# A minibinder against a DUF306 domain protein from Aeromonadaceae

The target, a DUF306 domain-containing protein: MSFLQIELTQGNINQGHFYLQDCHHFFPAACLGGKNKSLAGVSVSVMFDGTGESVETDIDATKRLFRGARGQSKRFLSFFNCKAGDTIYIQQDVSGNYRVSTRKPQ

The starting binder, of 73 residues: DEEEFLQEAGFFEYQERLAEKFAKAKKEFLKEGYSEEEFEKFIDAYYEGDISFKELVKLLGNISPILAKILLQ

Folding the sequences together gives this model.
Amino acid sequence: MSFLQIELTQGNINQGHFYLQDCHHFFPAACLGGKNKSLAGVSVSVMFDGTGESVETDIDATKRLFRGARGQSKRFLSFFNCKAGDTIYIQQDVSGNYRVSTRKPQ
Amino acid sequence: DEEEFLQEAGFFEYQERLAEKFAKAKKEFLKEGYSEEEFEKFIDAYYEGDISFKELVKLLGNISPILAKILLQ
Repeated sequence: MSFLQIELTQGNINQGHFYLQDCHHFFPAACLGGKNKSLAGVSVSVMFDGTGESVETDIDATKRLFRGARGQSKRFLSFFNCKAGDTIYIQQDVSGNYRVSTRKPQ
Repeated sequence: DEEEFLQEAGFFEYQERLAEKFAKAKKEFLKEGYSEEEFEKFIDAYYEGDISFKELVKLLGNISPILAKILLQ
């Protein structure tokens, strides 16, 4: 089962987000949007561990971010008191939805 | 491949430097008497793709030329 492993930087913590490394290979091509909202791709469902929040968002492939998940990402990182050097994981579940967590997928 | 790897390395360096500029700009923005919430609205608009980096620099520069200078360093 594939997953993204993301090591957080101080910049990530300061801005309350994380970058989707390898997004071109991990997400469906239709969901990879352009640099502004008018070029948004098809949305995926993303659930955040801890806070239990979900959001429908595409991926901004230029900035490598979940475009519509800024609030949820900030609250997720805060909930787990994440620091630079910590690792988070993104995995697609059996339903095809995405889950963000602090525990390495089994 | 190697070209994709170099773009990846350049991407992270650029984003980290940008994040540092935003942190510095935030401190200066707060010194001008504005709220953290107001600053974050500008930054969110940029990351969500509502405005470009050039538009962000222009908007913050209208508040204080120091903010534009920080972002353009």

The binder met the target mainly through its second and third helices. Helix 2 lay against the target's Thr9, Gly11, Gln15, Tyr19 and Gln21, while helix 3 faced its basic Arg70 and Lys74. Both reached a target loop carrying Lys63, Arg64 and Leu65, and the turn after helix 3 touched the target's Lys37. All structures and binding outcomes here are computed predictions, with no measurements behind them.

Each round altered the working design, meaning the best one so far, and was compared with it.

## Helix 2 beside the target's Thr9

Following Glu16Leu in the first round, predicted binding was greatly reduced. The binder's glutamate had rested against the target's Thr9, hydrogen bonding to it and to the backbone of Gly11. With leucine, the binder could not be placed reliably. A hydrocarbon side chain probably suited these polar groups poorly, and the substitution was dropped.

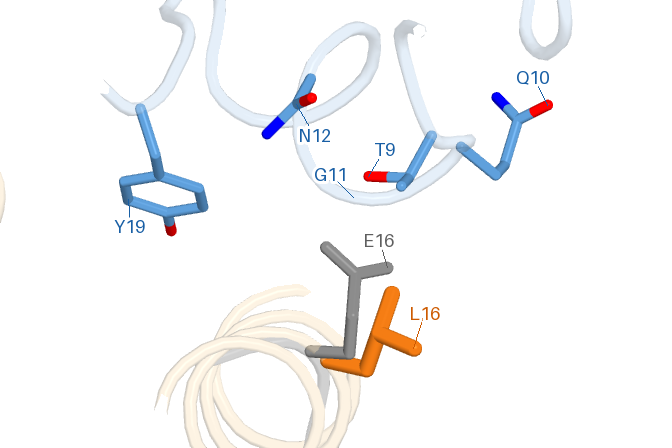
Glu16Leu laid onto the earlier pose near target Thr9 and Gly11, with the old side chain gray, the new one orange and target residues blue. Only one of the repeated predictions is pictured each time, with dashes for its possible hydrogen bonds; the text counts only contacts that most of the models share.

Glu16His likely made the binder neither tighter nor looser. Histidine held no lasting contact with the target, although the binder's Tyr47 gained a hydrogen bond to the target's Gln15. That bond may have compensated, or a polar residue may simply have been easier to accommodate than leucine. Glu16 stayed.

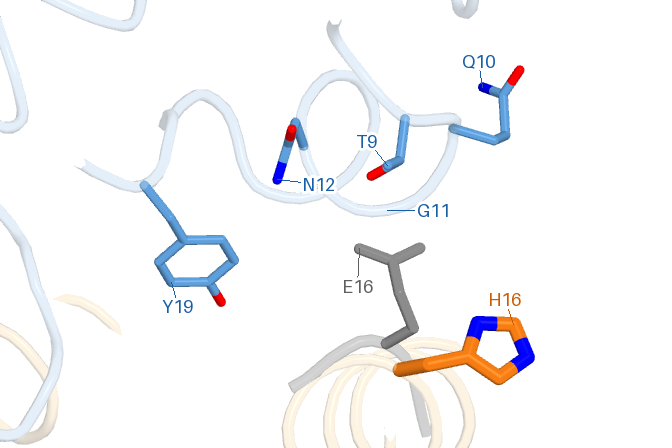
Glu16His beside target Thr9, Gly11 and Tyr19.

## Helix 3 and the basic residues opposite

Modeling suggested that, upon Asp44Gln, the binder lost much of its affinity. The aspartate had formed salt bridges with the target's Arg70 and Lys74, and the variant had no dependable pose. Glutamine can hydrogen bond but carries no charge, so the lost electrostatic attraction was a plausible cause. The aspartate was retained.

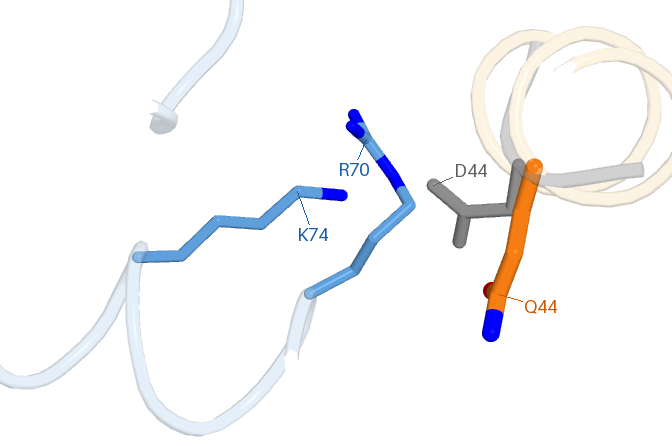
Asp44Gln laid onto the earlier pose, facing target Arg70 and Lys74.

Upon Tyr46Ile, the complex was predicted to form far less readily. The binder's tyrosine had lain against the target's Lys63, and with isoleucine the docking became uncertain. An aromatic ring offers a broad face to a lysine's long side chain, which a shorter, branched residue presumably could not replace. Tyr46 remained.

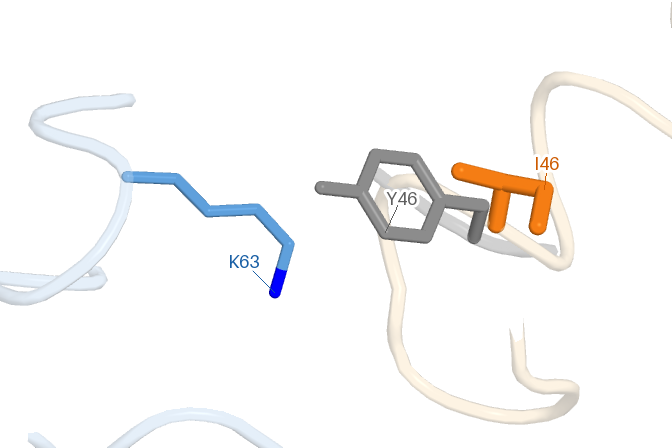
Tyr46Ile next to target Lys63.

## Along the flanks of the interface

Phe11Ile with Glu48Gln, in round five, brought no real change in predicted binding. The binder's Phe11 had packed against the target's Tyr19, Lys63 and Arg64, whereas isoleucine reached only Arg64. Gln48 leaned on the target's Arg70 as the glutamate had. The binder's Phe12 also moved against Arg64, and its Gln15 lost a hydrogen bond to the target's Tyr19. Neither the ring nor the charge looked essential, though opposing effects could have cancelled. Neither substitution was kept.

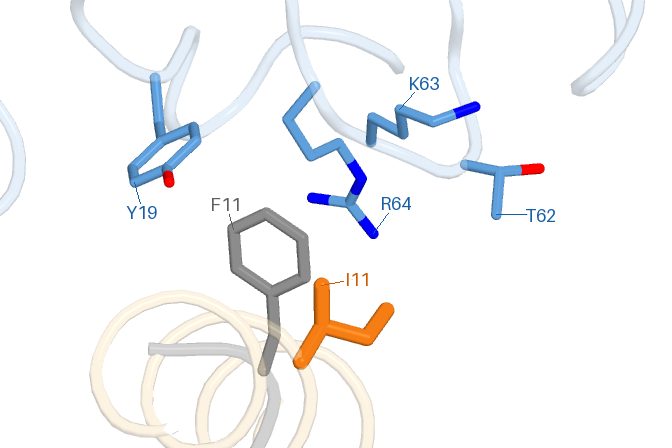
Phe11Ile among target Tyr19, Lys63 and Arg64.

The Ala23Glu variant came next and was predicted to be the stronger binder. Alanine, on helix 2, had made no persistent contact. The longer glutamate packed against the target's Asn14 and hydrogen bonded to its Gln15. A carboxylate is a good partner for side-chain amides, and it probably helped by extending the interface onto this polar patch. The variant became the working design.

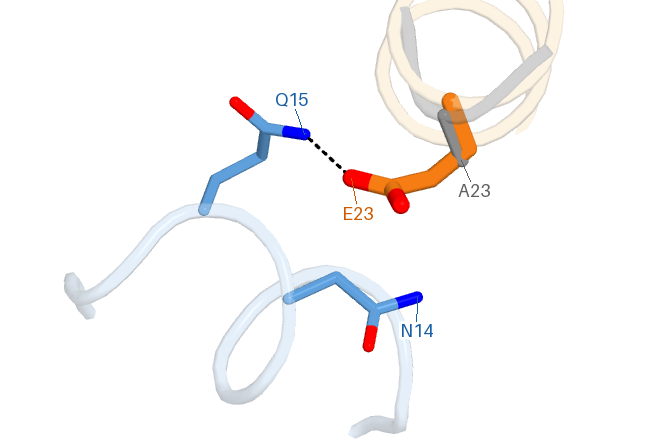
Ala23Glu beside target Asn14 and Gln15.

Following Glu4Asp and Phe5Met, both in helix 1, computed binding was enhanced. Asp4 preserved the glutamate's salt bridge to the target's Lys35, and neither residue at position 5 engaged the target consistently. The differences lay elsewhere. The binder's Glu16 gained a hydrogen bond to the target's Tyr19, its Glu40 paired with Lys74, and its Ile43 settled against Arg70. Its Glu8 also no longer sat near the target's like-charged Asp22. The binder may have seated itself a little differently, but neither substitution could be credited alone. Both were carried forward.

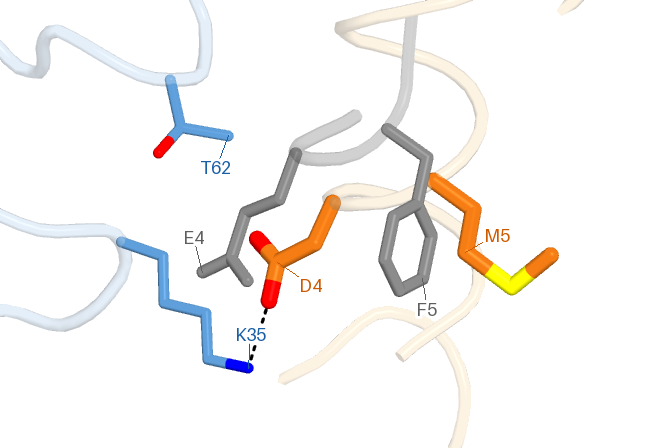
Glu4Asp and Phe5Met, with target Lys35 and Thr62.

## Around the target's His17 and Tyr19

Glu16Gln, in round eight, likely made the binder looser than the working design. The glutamate had by then been bonded to the target's Thr9, Tyr19 and Gly11 backbone, and glutamine, despite its similar shape, sustained none of this. Contacts shifted on helix 3 too, with the binder's Glu40 and Ile43 leaving the target's Arg70 while its Asp44 paired with Lys74. The carboxylate seemed the better hydrogen-bond acceptor here, but the contacts did not explain why histidine had been tolerated when glutamine was not. The substitution was discarded.

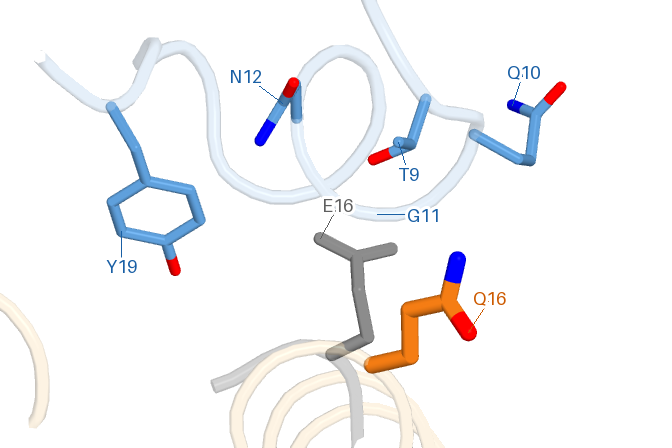
Glu16Gln near target Thr9, Gly11 and Tyr19.

Modeling suggested that, upon Tyr47Gln, affinity for the target fell sharply. The binder's tyrosine had nestled among the target's Gln15, His17, Leu65 and Arg70, while glutamine touched only Leu65 and Arg70. The hydrogen bond to the target's Tyr19 also passed from the binder's Glu16 to its Gln15. A large, flat ring was probably needed to span this hollow, and Tyr47 was kept.

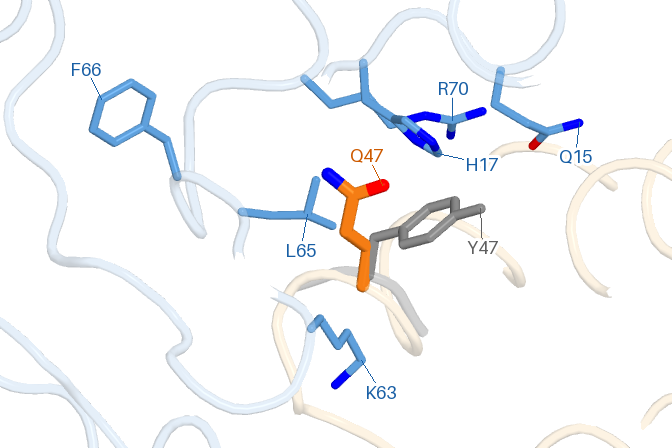
Tyr47Gln among target Gln15, His17, Leu65 and Arg70.

Upon Glu16Asp together with Tyr47Leu, the modelled complex formed much less readily. The shorter aspartate still bonded to the target's Thr9 but missed Tyr19 and the Gly11 backbone. Leucine packed against the target's His17 and Arg70, losing Gln15 and Leu65, and the binder's Glu8 again approached the target's Asp22. Both new side chains covered less of the site, so the loss could not be assigned to either one. The working design stood.

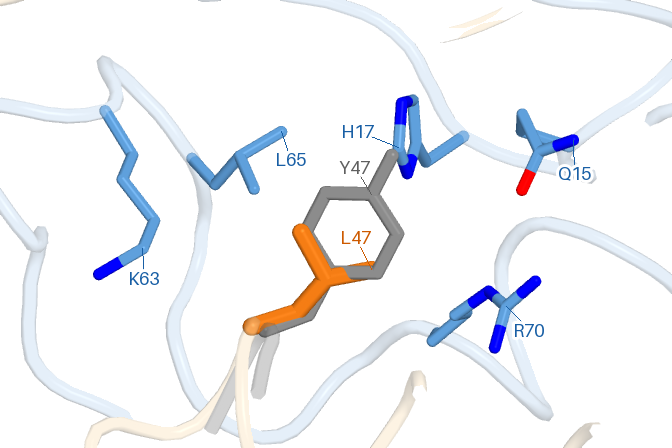
Tyr47Leu with target Gln15, His17, Leu65 and Arg70.

Phe11Tyr with Glu40Gly gave a worse binder by prediction. Tyr11 hydrogen bonded to the backbone of the target's Lys63 and packed against Lys63 and Arg64, but no longer against Tyr19. Gly40 gave up the glutamate's salt bridges to the target's Arg70 and Lys74, although the binder's Asp44 picked up Lys74. Removing a charge and placing flexible glycine in a helix could both have been costly, but the tyrosine might also have contributed. The pair was set aside.

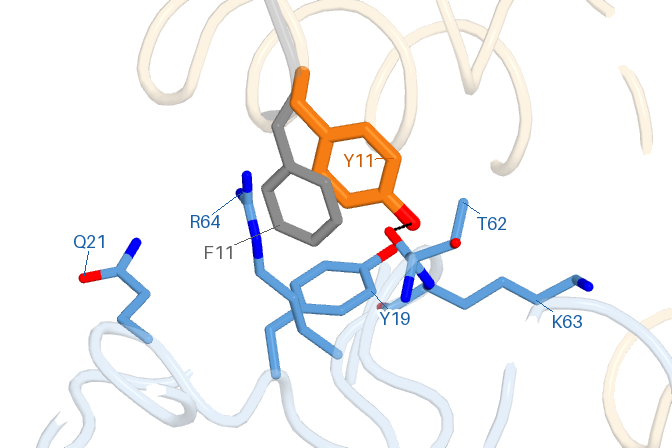
Phe11Tyr beside target Tyr19, Lys63 and Arg64.

The Ala19Gln variant of round twelve was predicted to be neither stronger nor weaker. The binder's alanine had touched only the target's Gly11. Glutamine packed against Gly11, Gln15 and Tyr19 and hydrogen bonded to Asn12, His17 and Tyr19. Meanwhile the binder's Glu16 lost its bonds to Gly11 and Tyr19, and its Glu40 released the target's Arg70. The new side chain seemed to compete with its neighbor for the same partners, trading one network for another. Ala19 stayed.

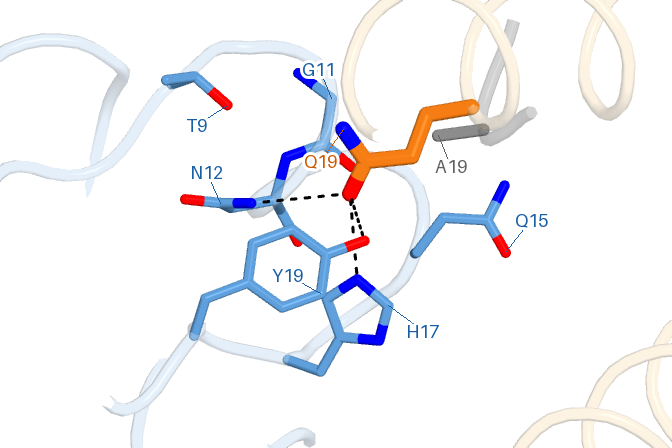
Ala19Gln among target Gly11, Asn12, Gln15, His17 and Tyr19.

## The start of helix 2 and the target's Arg64

Following Phe11Val, predicted binding was enhanced. Where phenylalanine had pressed against the target's Tyr19, Lys63 and Arg64, valine only grazed Thr62 and Arg64, and the binder's Glu16 now packed against Tyr19 as well as bonding to it. Less bulk may have let helix 2 settle more comfortably. Isoleucine had brought no gain, but it had been tried alongside another substitution and in an earlier design. Val11 entered the working design.

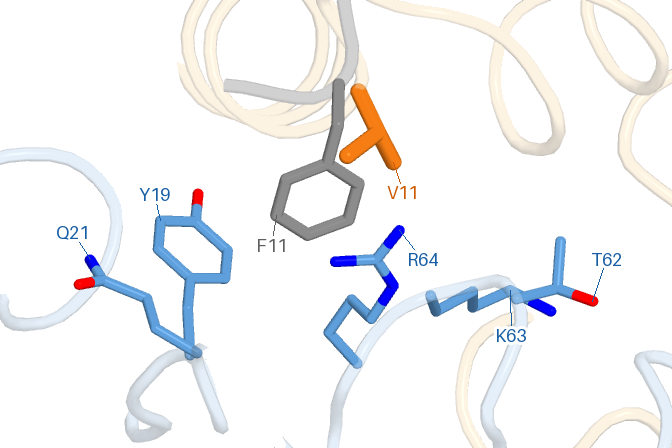
Phe11Val near target Tyr19, Thr62, Lys63 and Arg64.

Phe12Glu likely made the binder looser. The ring had covered the target's Tyr19, Gln21 and Arg64, whereas glutamate touched only Gln21 and formed no salt bridge with the arginine. The binder's Glu16 also lost its hold on Tyr19, and its Glu48 lost a backbone hydrogen bond to the target's Arg67. This surface apparently suited an aromatic face better than a charge, and Phe12 was retained.

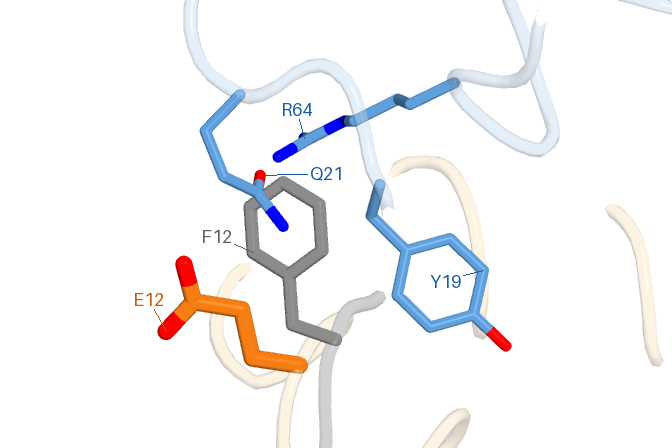
Phe12Glu facing target Tyr19, Gln21 and Arg64.

Modeling suggested that, upon Glu3Asp combined with Phe12Glu, the binder lost affinity. Asp3 packed against the target's Lys35 and formed a salt bridge with it, where Glu3 had only brushed past. Glu12 hydrogen bonded to the target's Gln21, but the ring's packing was gone and the binder's Glu16 again parted from Tyr19. Since Phe12Glu alone had also lowered predicted binding, it was the probable cause. Neither substitution was adopted.

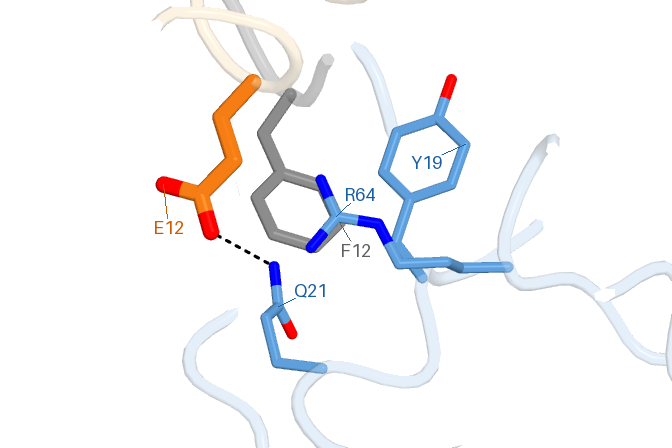
Phe12Glu, from the double variant, with target Tyr19, Gln21 and Arg64.

Upon Val11Pro, the complex was expected to form about as readily. Valine's light touch on the target's Thr62 and Arg64 disappeared, while the backbone of the binder's Leu6 bonded to Arg64 and its Tyr47 bonded to the target's His17. Proline is often tolerated near the start of a helix, and the result fitted the idea that this position needed little direct contact. Val11 remained.

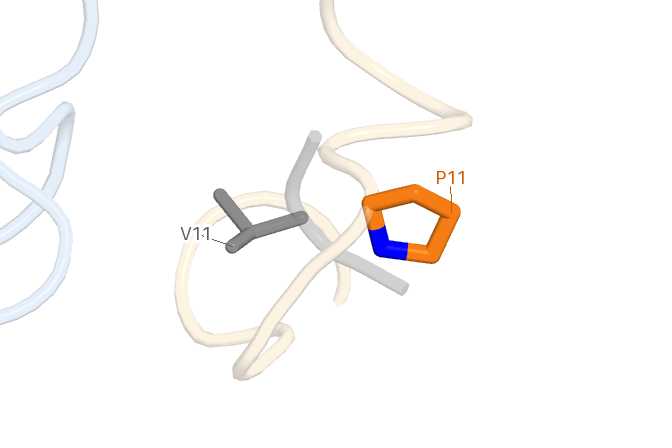
Val11Pro, with the earlier binder laid onto the new pose and no target residue near enough to be drawn.

## Helix 1 and the target's Lys35

Glu3Asp on its own left predicted binding essentially unchanged. The aspartate turned a glancing contact with the target's Lys35 into a salt bridge. Ion pairs at the rim of an interface compete with water and often add little, which may have been the case here. The substitution was not taken up.

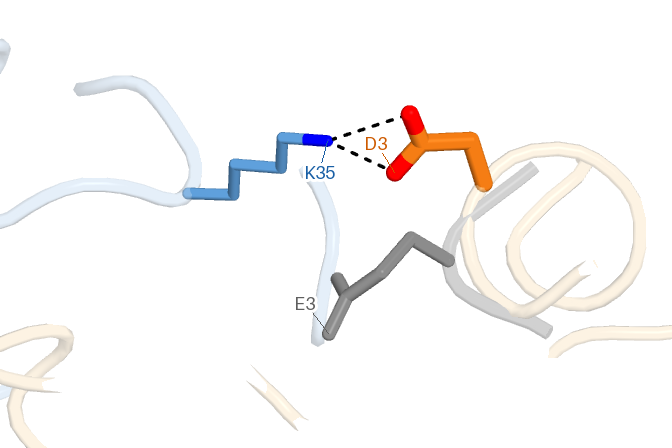
Glu3Asp beside target Lys35.

## What the target favored

The best design carried Glu4Asp, Phe5Met, Phe11Val and Ala23Glu. It was predicted to bind far better than the starting binder, and its interface was modelled with confidence.

Its sequence: DEEDMLQEAGVFEYQERLAEKFEKAKKEFLKEGYSEEEFEKFIDAYYEGDISFKELVKLLGNISPILAKILLQ

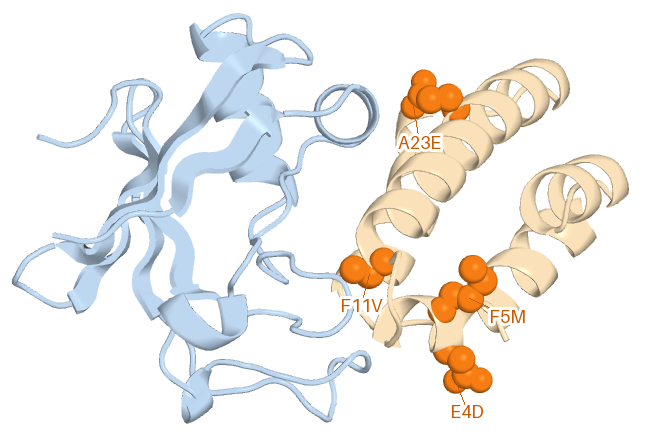
The whole final complex, with the target pale blue, the binder pale orange and the side chains that differ from the start as orange spheres.

The predictions favored aromatic residues at three binder positions: Phe12 over the target's Tyr19, Gln21 and Arg64, Tyr46 against its Lys63, and Tyr47 among its Gln15, His17, Leu65 and Arg70. They also favored acids on helix 3 opposite the target's Arg70 and Lys74, clearly at position 44 and more tentatively at 40. On helix 2, glutamate was preferred at 23, reaching the target's Asn14 and Gln15, and at 16, bonding to its Thr9, Gly11 and Tyr19, although histidine had matched it there in the starting design. Position 11 did best with a compact side chain such as valine or proline, and Asp4 with Met5 was favored as a pair.

By the same predictions, the things to avoid were replacing those three rings with smaller side chains, neutralizing Asp44, and putting leucine or glutamine at 16. Extra contacts at binder positions 3 and 19 brought no computed gain, so a new bond was best judged by what happened to the rest of the interface.